# A helical minibinder against a MerR family regulator

The target is a MerR family transcriptional regulator from an unclassified Nocardioides, and the sequence used may be just one domain of it.

Target sequence: MKIGEVAERTGVAARLIRYYEQQGLVTADRADNGYRSYTEAHVDRVERAAGLIQAGIPTRLVKVLLEAEDACAREEATCPDEVSHLLATELDGLDQRITCLTRSRDTIRRYLAQTRSQASGTA

Starting design: QLLRIIITLRESIQTLKREKQQIRLRIIVLEMEAEEEEEEDEEDEEEEERNRRIIRFGRRQLRQIERLIRRLRALLSVVTRIYRRAAAQ

Structure prediction before any mutation:
């Protein structure tokens, strides 16, 4: 099928599908006439990539997660090692952000601290 | 390794959901207090302006929490699929 049909079925703009290909998230086949050709597997991969990216997952991690999911489907032995390493790094960053956001449950205390800094200049 | 990550993601989502609800409740209380001050016709512009800034800050925090929950749910979904496929081998 052509990129236009993939875009219609996935709800992903053709321009974004080409961007995903540039990033290595999807690889289109080439037909005998040199045009891009897509299969049902490509439609599924575009949908999976778009879902992760729209949720805010970095493209580099999306690529690794999709490759790991495919490797697990092929029963390759390296499937969990790469995922665990990159997820540990991502979770460290998320843990820091979660800590920062949960401290904001005292919104009034945080705001009062900011107001005090404005009144006194720096602190 | 993957199972521990799945558990951590679930716990993080629940923590963020609780924080989200607490911030919502604080905003509601501040909005109710602002309405009461308008009815009394008492001029306390500094407190009203301060409350509006707190509300804006709280709403910004809610948006950040909502975005993070979406990311964590997407991660949980894909990591769970990877774990299940690996366990079925």
């Amino acid at each position: 099928m052509k990129i236009g049909e993939v875009a219609e079925r996935t709800g992903v703009a053709a321009r974004l599908i080409r961007y995903y290909e540039q990033q290595g998230l999807v690889t289109a086949d080439r037909a005998d006439n040199g045009y891009r050709s897509y299969t049902e597997a490509h439609v599924d991969r575009v949908e999976r990539a778009a879902g992760l990216i729209q949720a805010g997952i970095p493209t580099r991690l999306v690529k690794v997660l999709l490759e790991a999911e495919d490797a697990c489907a092929r029963e390759e032995a390296t499937c969990p090692d790469e995922v665990s390493h990159l997820l540990a790094t991502e979770l460290d960053g998320l843990d820091q952000r979660i800590t920062c956001l949960t401290r904001s449950r005292d919104t009034i205390r945080r705001y009062l601290a900011q107001t005090r800094s404005q009144a006194s200049g720096t602190a | 390794q993957l199972l521990r990550i799945i558990i951590t993601l679930r716990e993080s989502i629940q923590t963020l959901k609780r924080e989200k609800q607490q911030i919502r409740l604080r905003i509601i209380v501040l909005e109710m207090e602002a309405e009461e001050e308008e009815e009394e016709d008492e001029e306390d512009e500094e407190e009203e302006e301060r409350n509006r800034r707190i509300i804006r800050f709280g709403r910004r925090q809610l948006r950040q929490i909502e975005r993070l929950i979406r990311r964590l749910r997407a991660l949980l979904s894909v990591v769970t699929r990877i774990y299940r496929r690996a366990a079925a081998q």

The starting design is an 89-residue minibinder that lays two helices against a mostly helical surface. Its first helix sets Ile5, Leu9 and Leu16 against the target's Leu87, Leu91 and Ile98. Its second runs from the target's Tyr111, past Leu101 and Leu94, to Ile57 and Leu65. Salt bridges join the binder's Glu19 to Arg105, its Arg71 to Glu90, and its Arg81 and Arg85 to Glu69.

All structures and effects described here come from a prediction model, with no binding measured. Each candidate carries replacements in the binder and is compared with the baseline, the best design up to that point.

## Glu33 to Gln and Ile54 to Tyr

With Glu33 to Gln and Ile54 to Tyr, the candidate ranks higher and becomes the baseline. On the second helix, Tyr54 meets the target's Ile108 and Tyr111 as isoleucine did, but offers a broader, aromatic face. On the first, Gln33 grazes the target's Leu112, Thr115 and Arg116, where glutamate had no lasting contact. The binder's Arg26, Val29 and Leu30 also settle onto the target. Closer packing at this end may explain the gain, though neither replacement can be credited alone.

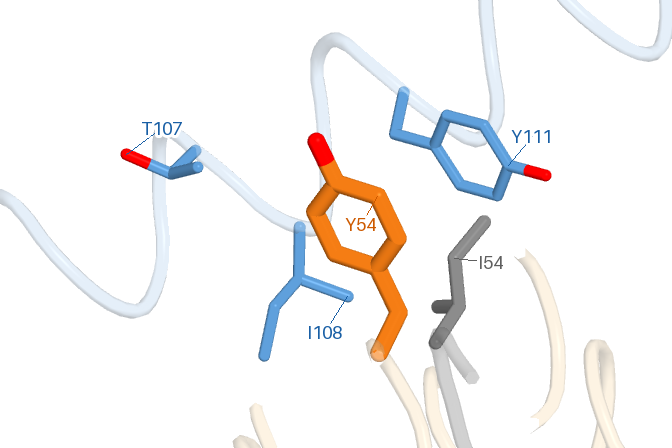
Ile54 to Tyr beside the target's Thr107, Ile108 and Tyr111, with the old side chain gray, the new one orange and target residues blue. Throughout, dashed lines are the polar contacts of just the one model drawn; the text counts only contacts that most of the models share.

## Glu19 to Gln and Ile23 to Gln

Glu19 to Gln with Ile23 to Gln ranks about level, so the baseline stays. Gln19 keeps a hydrogen bond to the target's Thr102 but gives up the salt bridge to Arg105. Gln23 rests on that arginine as isoleucine did, and the binder's Gln22 gains a hydrogen bond to it. The salt bridge appears dispensable, at least with this compensation.

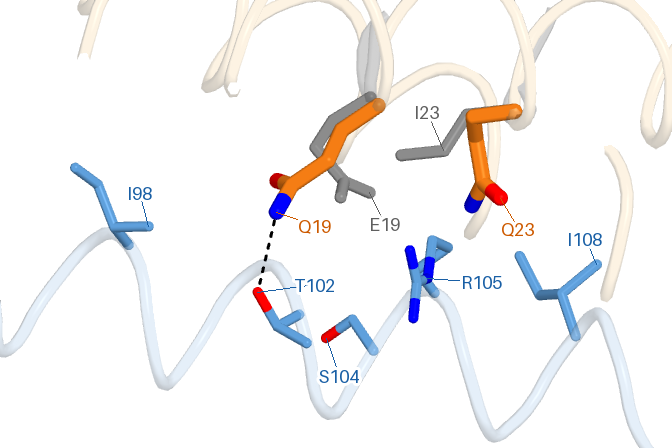
Glu19 to Gln and Ile23 to Gln near the target's Thr102 and Arg105.

## Leu75 to Pro and Arg85 to Leu

The candidate with Leu75 to Pro and Arg85 to Leu ranks far lower and is dropped. Leu75 lay against the target's Ile57, and Arg85 against Glu69 and Cys72, but now the binder cannot be placed reliably. Proline lacks the backbone NH that a helix needs, so disruption of the second helix is a likely cause, although the leucine may contribute.

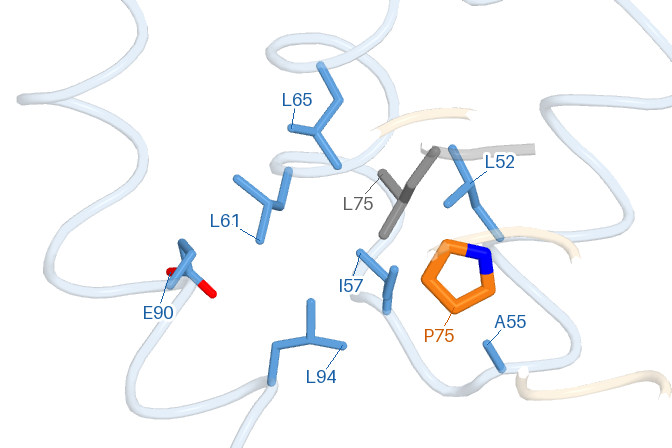
Leu75 to Pro among the target's Leu52, Ile57, Leu61 and Leu65.

## Phe57 to Tyr and Arg70 to Lys

Phe57 to Tyr and Arg70 to Lys leave the ranking essentially unchanged and are not kept. Tyr57 retains the ring's contacts with the target's Ser104 and Ile108, reaches Thr107 and hydrogen-bonds to Ser104. Lys70 sits closer against the target's Ala55. The binder's Tyr54 loses Ile108, however, which may offset these additions.

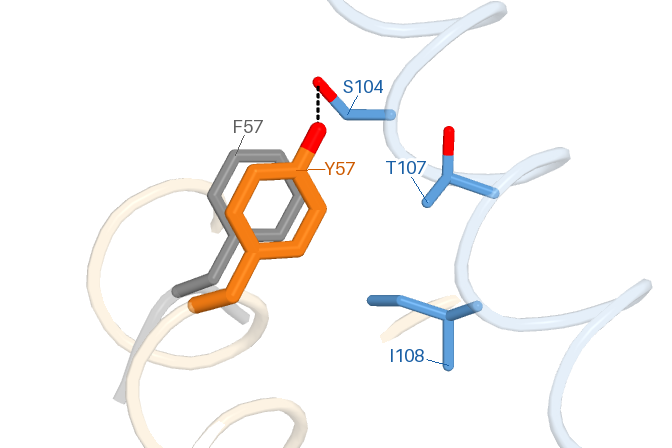
Phe57 to Tyr with the target's Ser104, Thr107 and Ile108.

## Ile5 to Met and Glu19 to Arg

Combining Ile5 to Met with Glu19 to Arg is predicted to weaken binding, and the baseline stands. Met5 keeps the target's Leu87 and Leu91 and adds Ala88. Arg19 abandons the target's Arg105 for Thr102, Ser104 and the backbone of Leu101, while the binder's Ile23 and Arg26 lose packing. A positive charge may be unwelcome beside Arg105, but its effect is not separated from the methionine's.

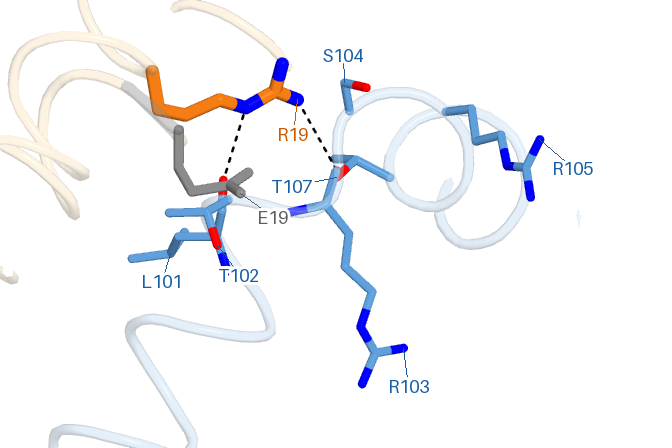
Glu19 to Arg near the target's Leu101, Thr102, Ser104 and Arg105.

## Leu68 to Lys

Leu68 to Lys ranks lower and is discarded. From the second helix, leucine packed against the target's Leu94 and Arg97. Lysine loses that packing and brings its positive charge close to Arg97. The binder shifts, and its first helix loses contacts with the target's Arg105 and Arg109. Lost nonpolar contact and repulsion probably both count.

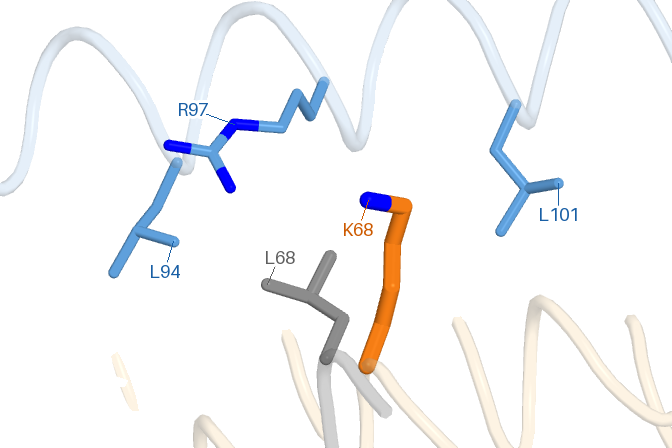
Leu68 to Lys beside the target's Leu94, Arg97 and Leu101.

## Leu16 to His and Leu68 to Val

With Leu16 to His and Leu68 to Val, the design is predicted to bind more weakly, so neither is retained. The more polar His16 fails to hold leucine's contact with the target's Ile98. The shorter Val68 leaves Leu94 and Arg97 for Leu101. The binder again moves, pulling its Ile5 off the target's Leu87 and Leu91, which suggests that one or both leucines help set the helices in register.

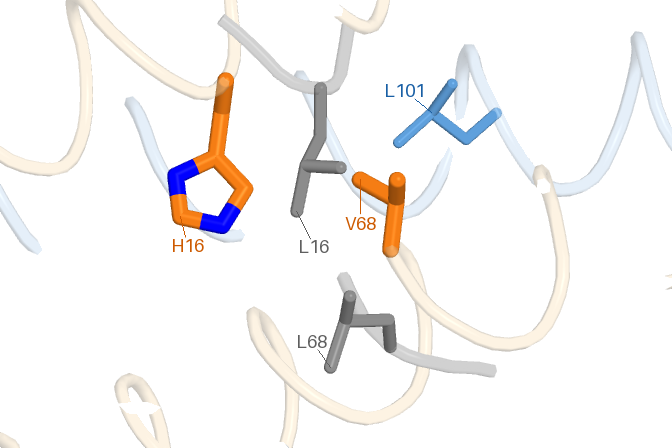
Leu68 to Val and Leu16 to His with the target's Leu101, the old binder superposed on the new pose.

## Ile65 to Trp and Gln89 to His

Ile65 to Trp and Gln89 to His rank much like the baseline, which remains in place. Trp65 meets the target's Leu101 just as isoleucine did. At the binder's tip, His89 reproduces glutamine's hydrogen bond to the backbone of the target's Cys72 and its contact with Glu75. The rings find no new partners.

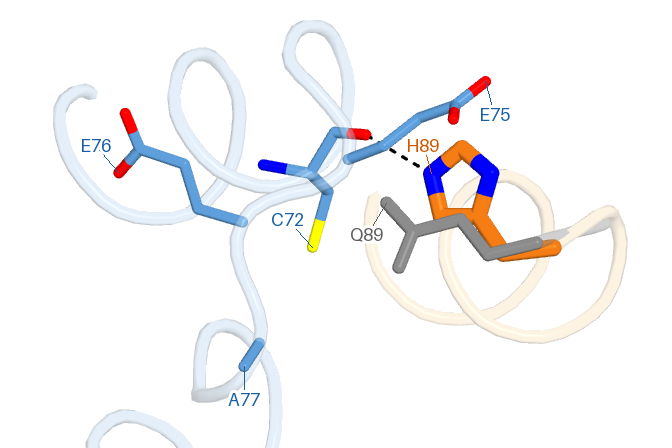
Gln89 to His near the target's Cys72, Glu75 and Ala77.

## Arg71 to Lys

Arg71 to Lys is predicted to bind more tightly and becomes the baseline. Both side chains touch the target's Gly56, form a salt bridge with Glu90 and lie near the like-charged Arg97. Lysine adds packing against Glu90, but gives up contact with Ile57 and hydrogen bonds to the backbone of Ala55 and Gly56. Its smaller charged group may fit better here, though the contacts do not clearly explain the gain.

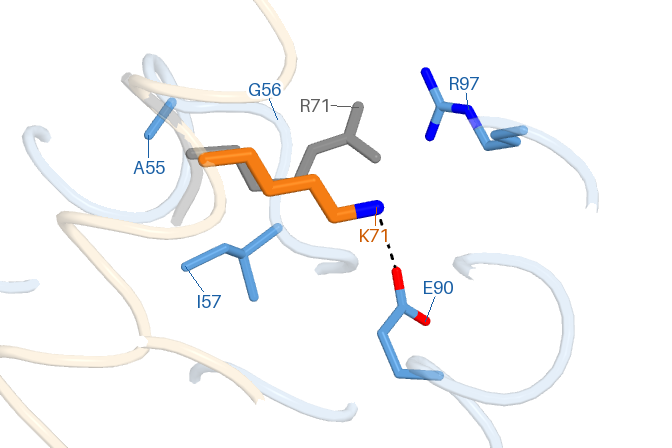
Arg71 to Lys among the target's Gly56, Ile57, Glu90 and Arg97.

## Leu68 to Ile

Leu68 to Ile ranks lower and is not adopted. Isoleucine still touches the target's Leu94 and Arg97, but the binder's Ser12 loses Leu94, and hydrogen bonds to the target's Thr102 and Ser104 disappear. Branching next to the backbone may alter how the helices sit, suggesting that shape matters here as well as hydrophobicity.

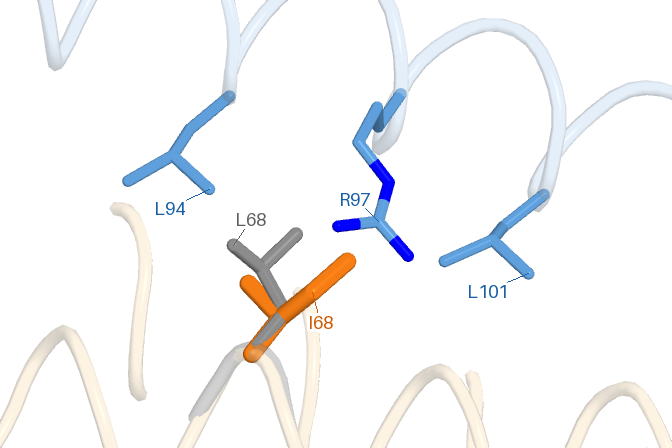
Leu68 to Ile with the target's Leu94, Arg97 and Leu101.

## Leu68 to Ile and Arg81 to Lys

Pairing Leu68 to Ile with Arg81 to Lys also ranks below the baseline and is set aside. Ile68 now only brushes the target's Leu94, Arg97 and Leu101. Lys81 scarcely reaches the target's Glu69, with which arginine formed a salt bridge. Since Ile68 ranks lower by itself, the cost of the lysine is uncertain.

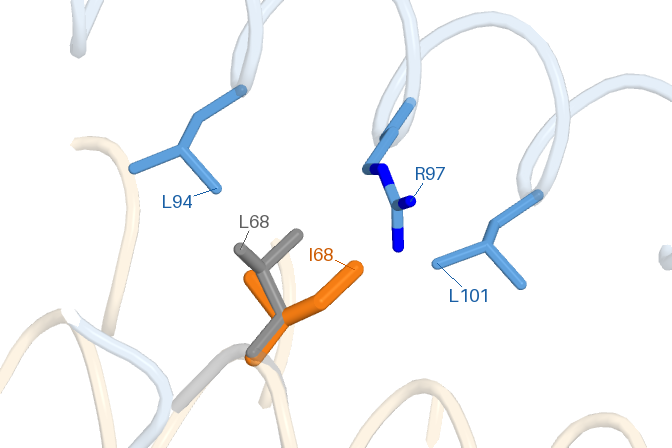
Leu68 to Ile in the paired candidate, facing the target's Leu94, Arg97 and Leu101.

## Arg50 to Glu

Arg50 to Glu makes no appreciable difference to the ranking and is not carried forward. Either side chain of this second-helix position lies against the target's Tyr111, so the contact seems indifferent to the sign of the charge.

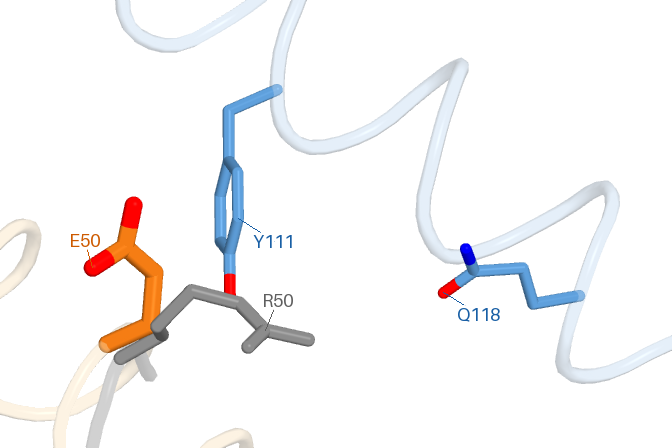
Arg50 to Glu near the target's Tyr111 and Gln118.

## Lys71 to Leu

Lys71 to Leu is predicted to bind more weakly, and lysine stays. Leucine packs against the target's Gly56, Ile57 and Leu94 but cannot pair with Glu90, and the binder's Ser12 and Leu68 both lose Leu94. The new nonpolar contact apparently fails to repay these losses.

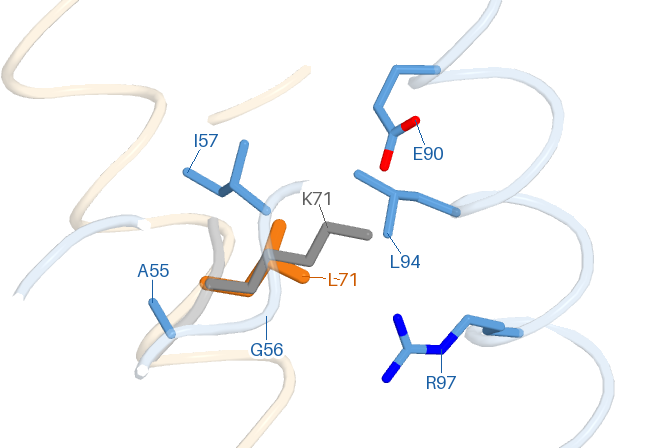
Lys71 to Leu among the target's Gly56, Ile57, Glu90 and Leu94.

## Leu16 to His and Gln22 to Met

Leu16 to His together with Gln22 to Met ranks far lower and is rejected. Leu16 covered the target's Ile98 and Gln22 lay along Arg105, but the candidate has no dependable binding pose. Both candidates with His16 lose ground, hinting that Ile98 needs a nonpolar partner, though neither tests histidine alone.

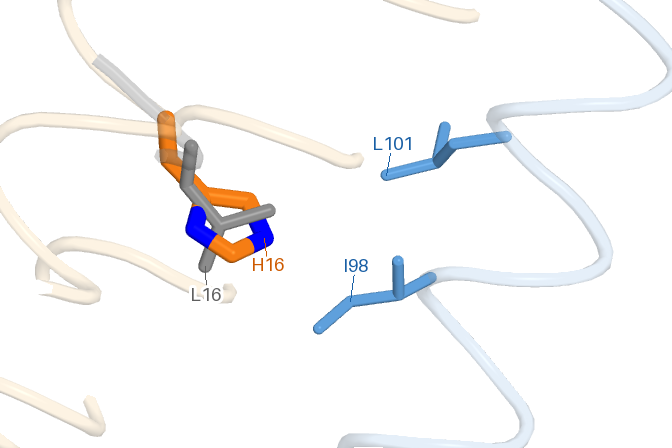
Leu16 to His beside the target's Ile98 and Leu101.

## Gln61 to Asn and Lys71 to Gln

The candidate carrying Gln61 to Asn and Lys71 to Gln ranks lower, leaving the baseline unchanged. Asn61 preserves the hydrogen bond to the target's Ser104. Gln71 hydrogen-bonds to the target's Arg97 and the backbone of Gly56, but loses the Glu90 salt bridge. As with leucine, the missing charge is a plausible cause, although Asn61 cannot be ruled out.

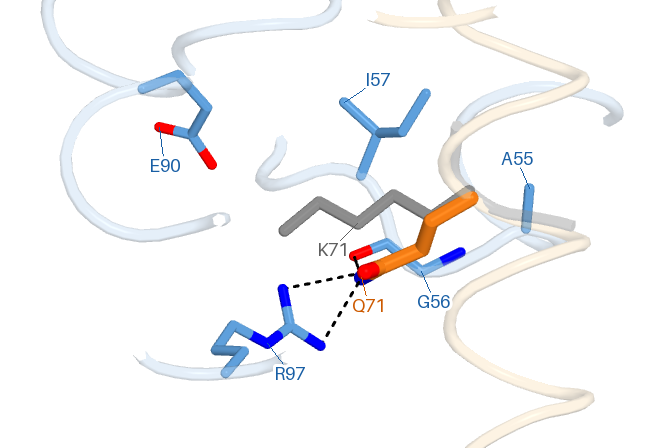
Lys71 to Gln near the target's Gly56, Glu90 and Arg97.

## Glu19 to Leu and Ala86 to Leu

With Glu19 to Leu and Ala86 to Leu, the design is predicted to bind far more tightly and becomes the baseline. Leu19 trades the hydrogen bond to the target's Thr102 and the salt bridge to Arg105 for packing against both, while the binder's Gln22 hydrogen-bonds to Arg105. Near the end of the second helix, Ala86 only skimmed the target's Cys72. Leu86 covers it and reaches the loop residues Ala77 and Cys79, with the binder's Leu2 also meeting Cys79. Burying more nonpolar surface probably helps, but the share of each site is unknown.

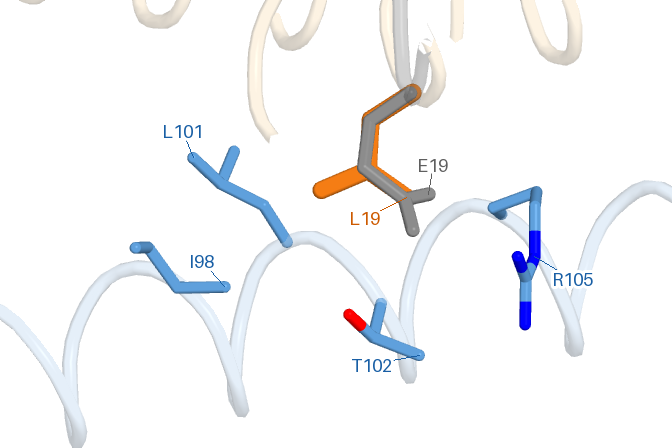
Glu19 to Leu among the target's Ile98, Leu101, Thr102 and Arg105.

## Arg50 to Glu alongside Leu19 and Leu86

On this baseline, Arg50 to Glu again ranks about the same and is not kept. The contact with the target's Tyr111 persists. The binder's Gln33 gains a hydrogen bond to Thr115 and its Ile82 loses Ala68, with no evident net effect.

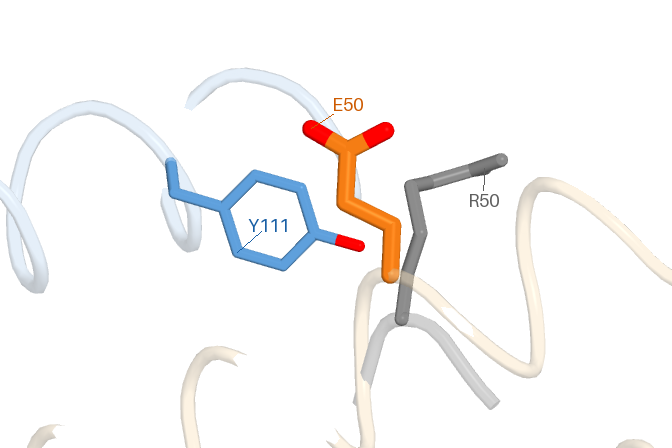
Arg50 to Glu against the target's Tyr111.

## What the target asks of a binder

The best design carries Glu19 to Leu, Glu33 to Gln, Ile54 to Tyr, Arg71 to Lys and Ala86 to Leu. It ranks far higher than the start, and its interface is predicted with confidence.

Final design: QLLRIIITLRESIQTLKRLKQQIRLRIIVLEMQAEEEEEEDEEDEEEEERNRRYIRFGRRQLRQIERLIRKLRALLSVVTRIYRRLAAQ

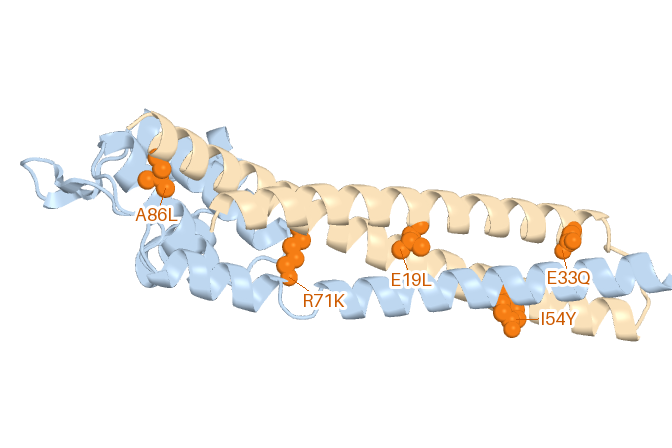
The final complex, with the target pale blue, the binder pale orange and side chains that differ from the start as orange spheres.

The predictions favor a long nonpolar seam. The binder's Ile5, Leu9, Leu16, Leu68, Leu72 and Val79 cover the target's Leu87, Leu91, Leu94 and Ile98, while its Leu75, Val78 and Ile82 meet Ile57 and Leu65. Position 68 is particular, preferring leucine even to isoleucine. Leucines at 19 and 86 are favored as a pair, facing the target's Thr102 and Arg105 and its Cys72 and Cys79 respectively. Tyr54, against the target's Ile108 and Tyr111, is favored in company with Gln33.

Charge matters selectively. Binder position 71 does best with lysine opposite the target's Glu90, and Arg81 pairs with Glu69, whereas position 50 accepts either sign. The predictions argue against lysine at 68 and neutral side chains at 71. On the evidence of paired replacements, they also discourage arginine at 19, histidine at 16 and proline within the second helix.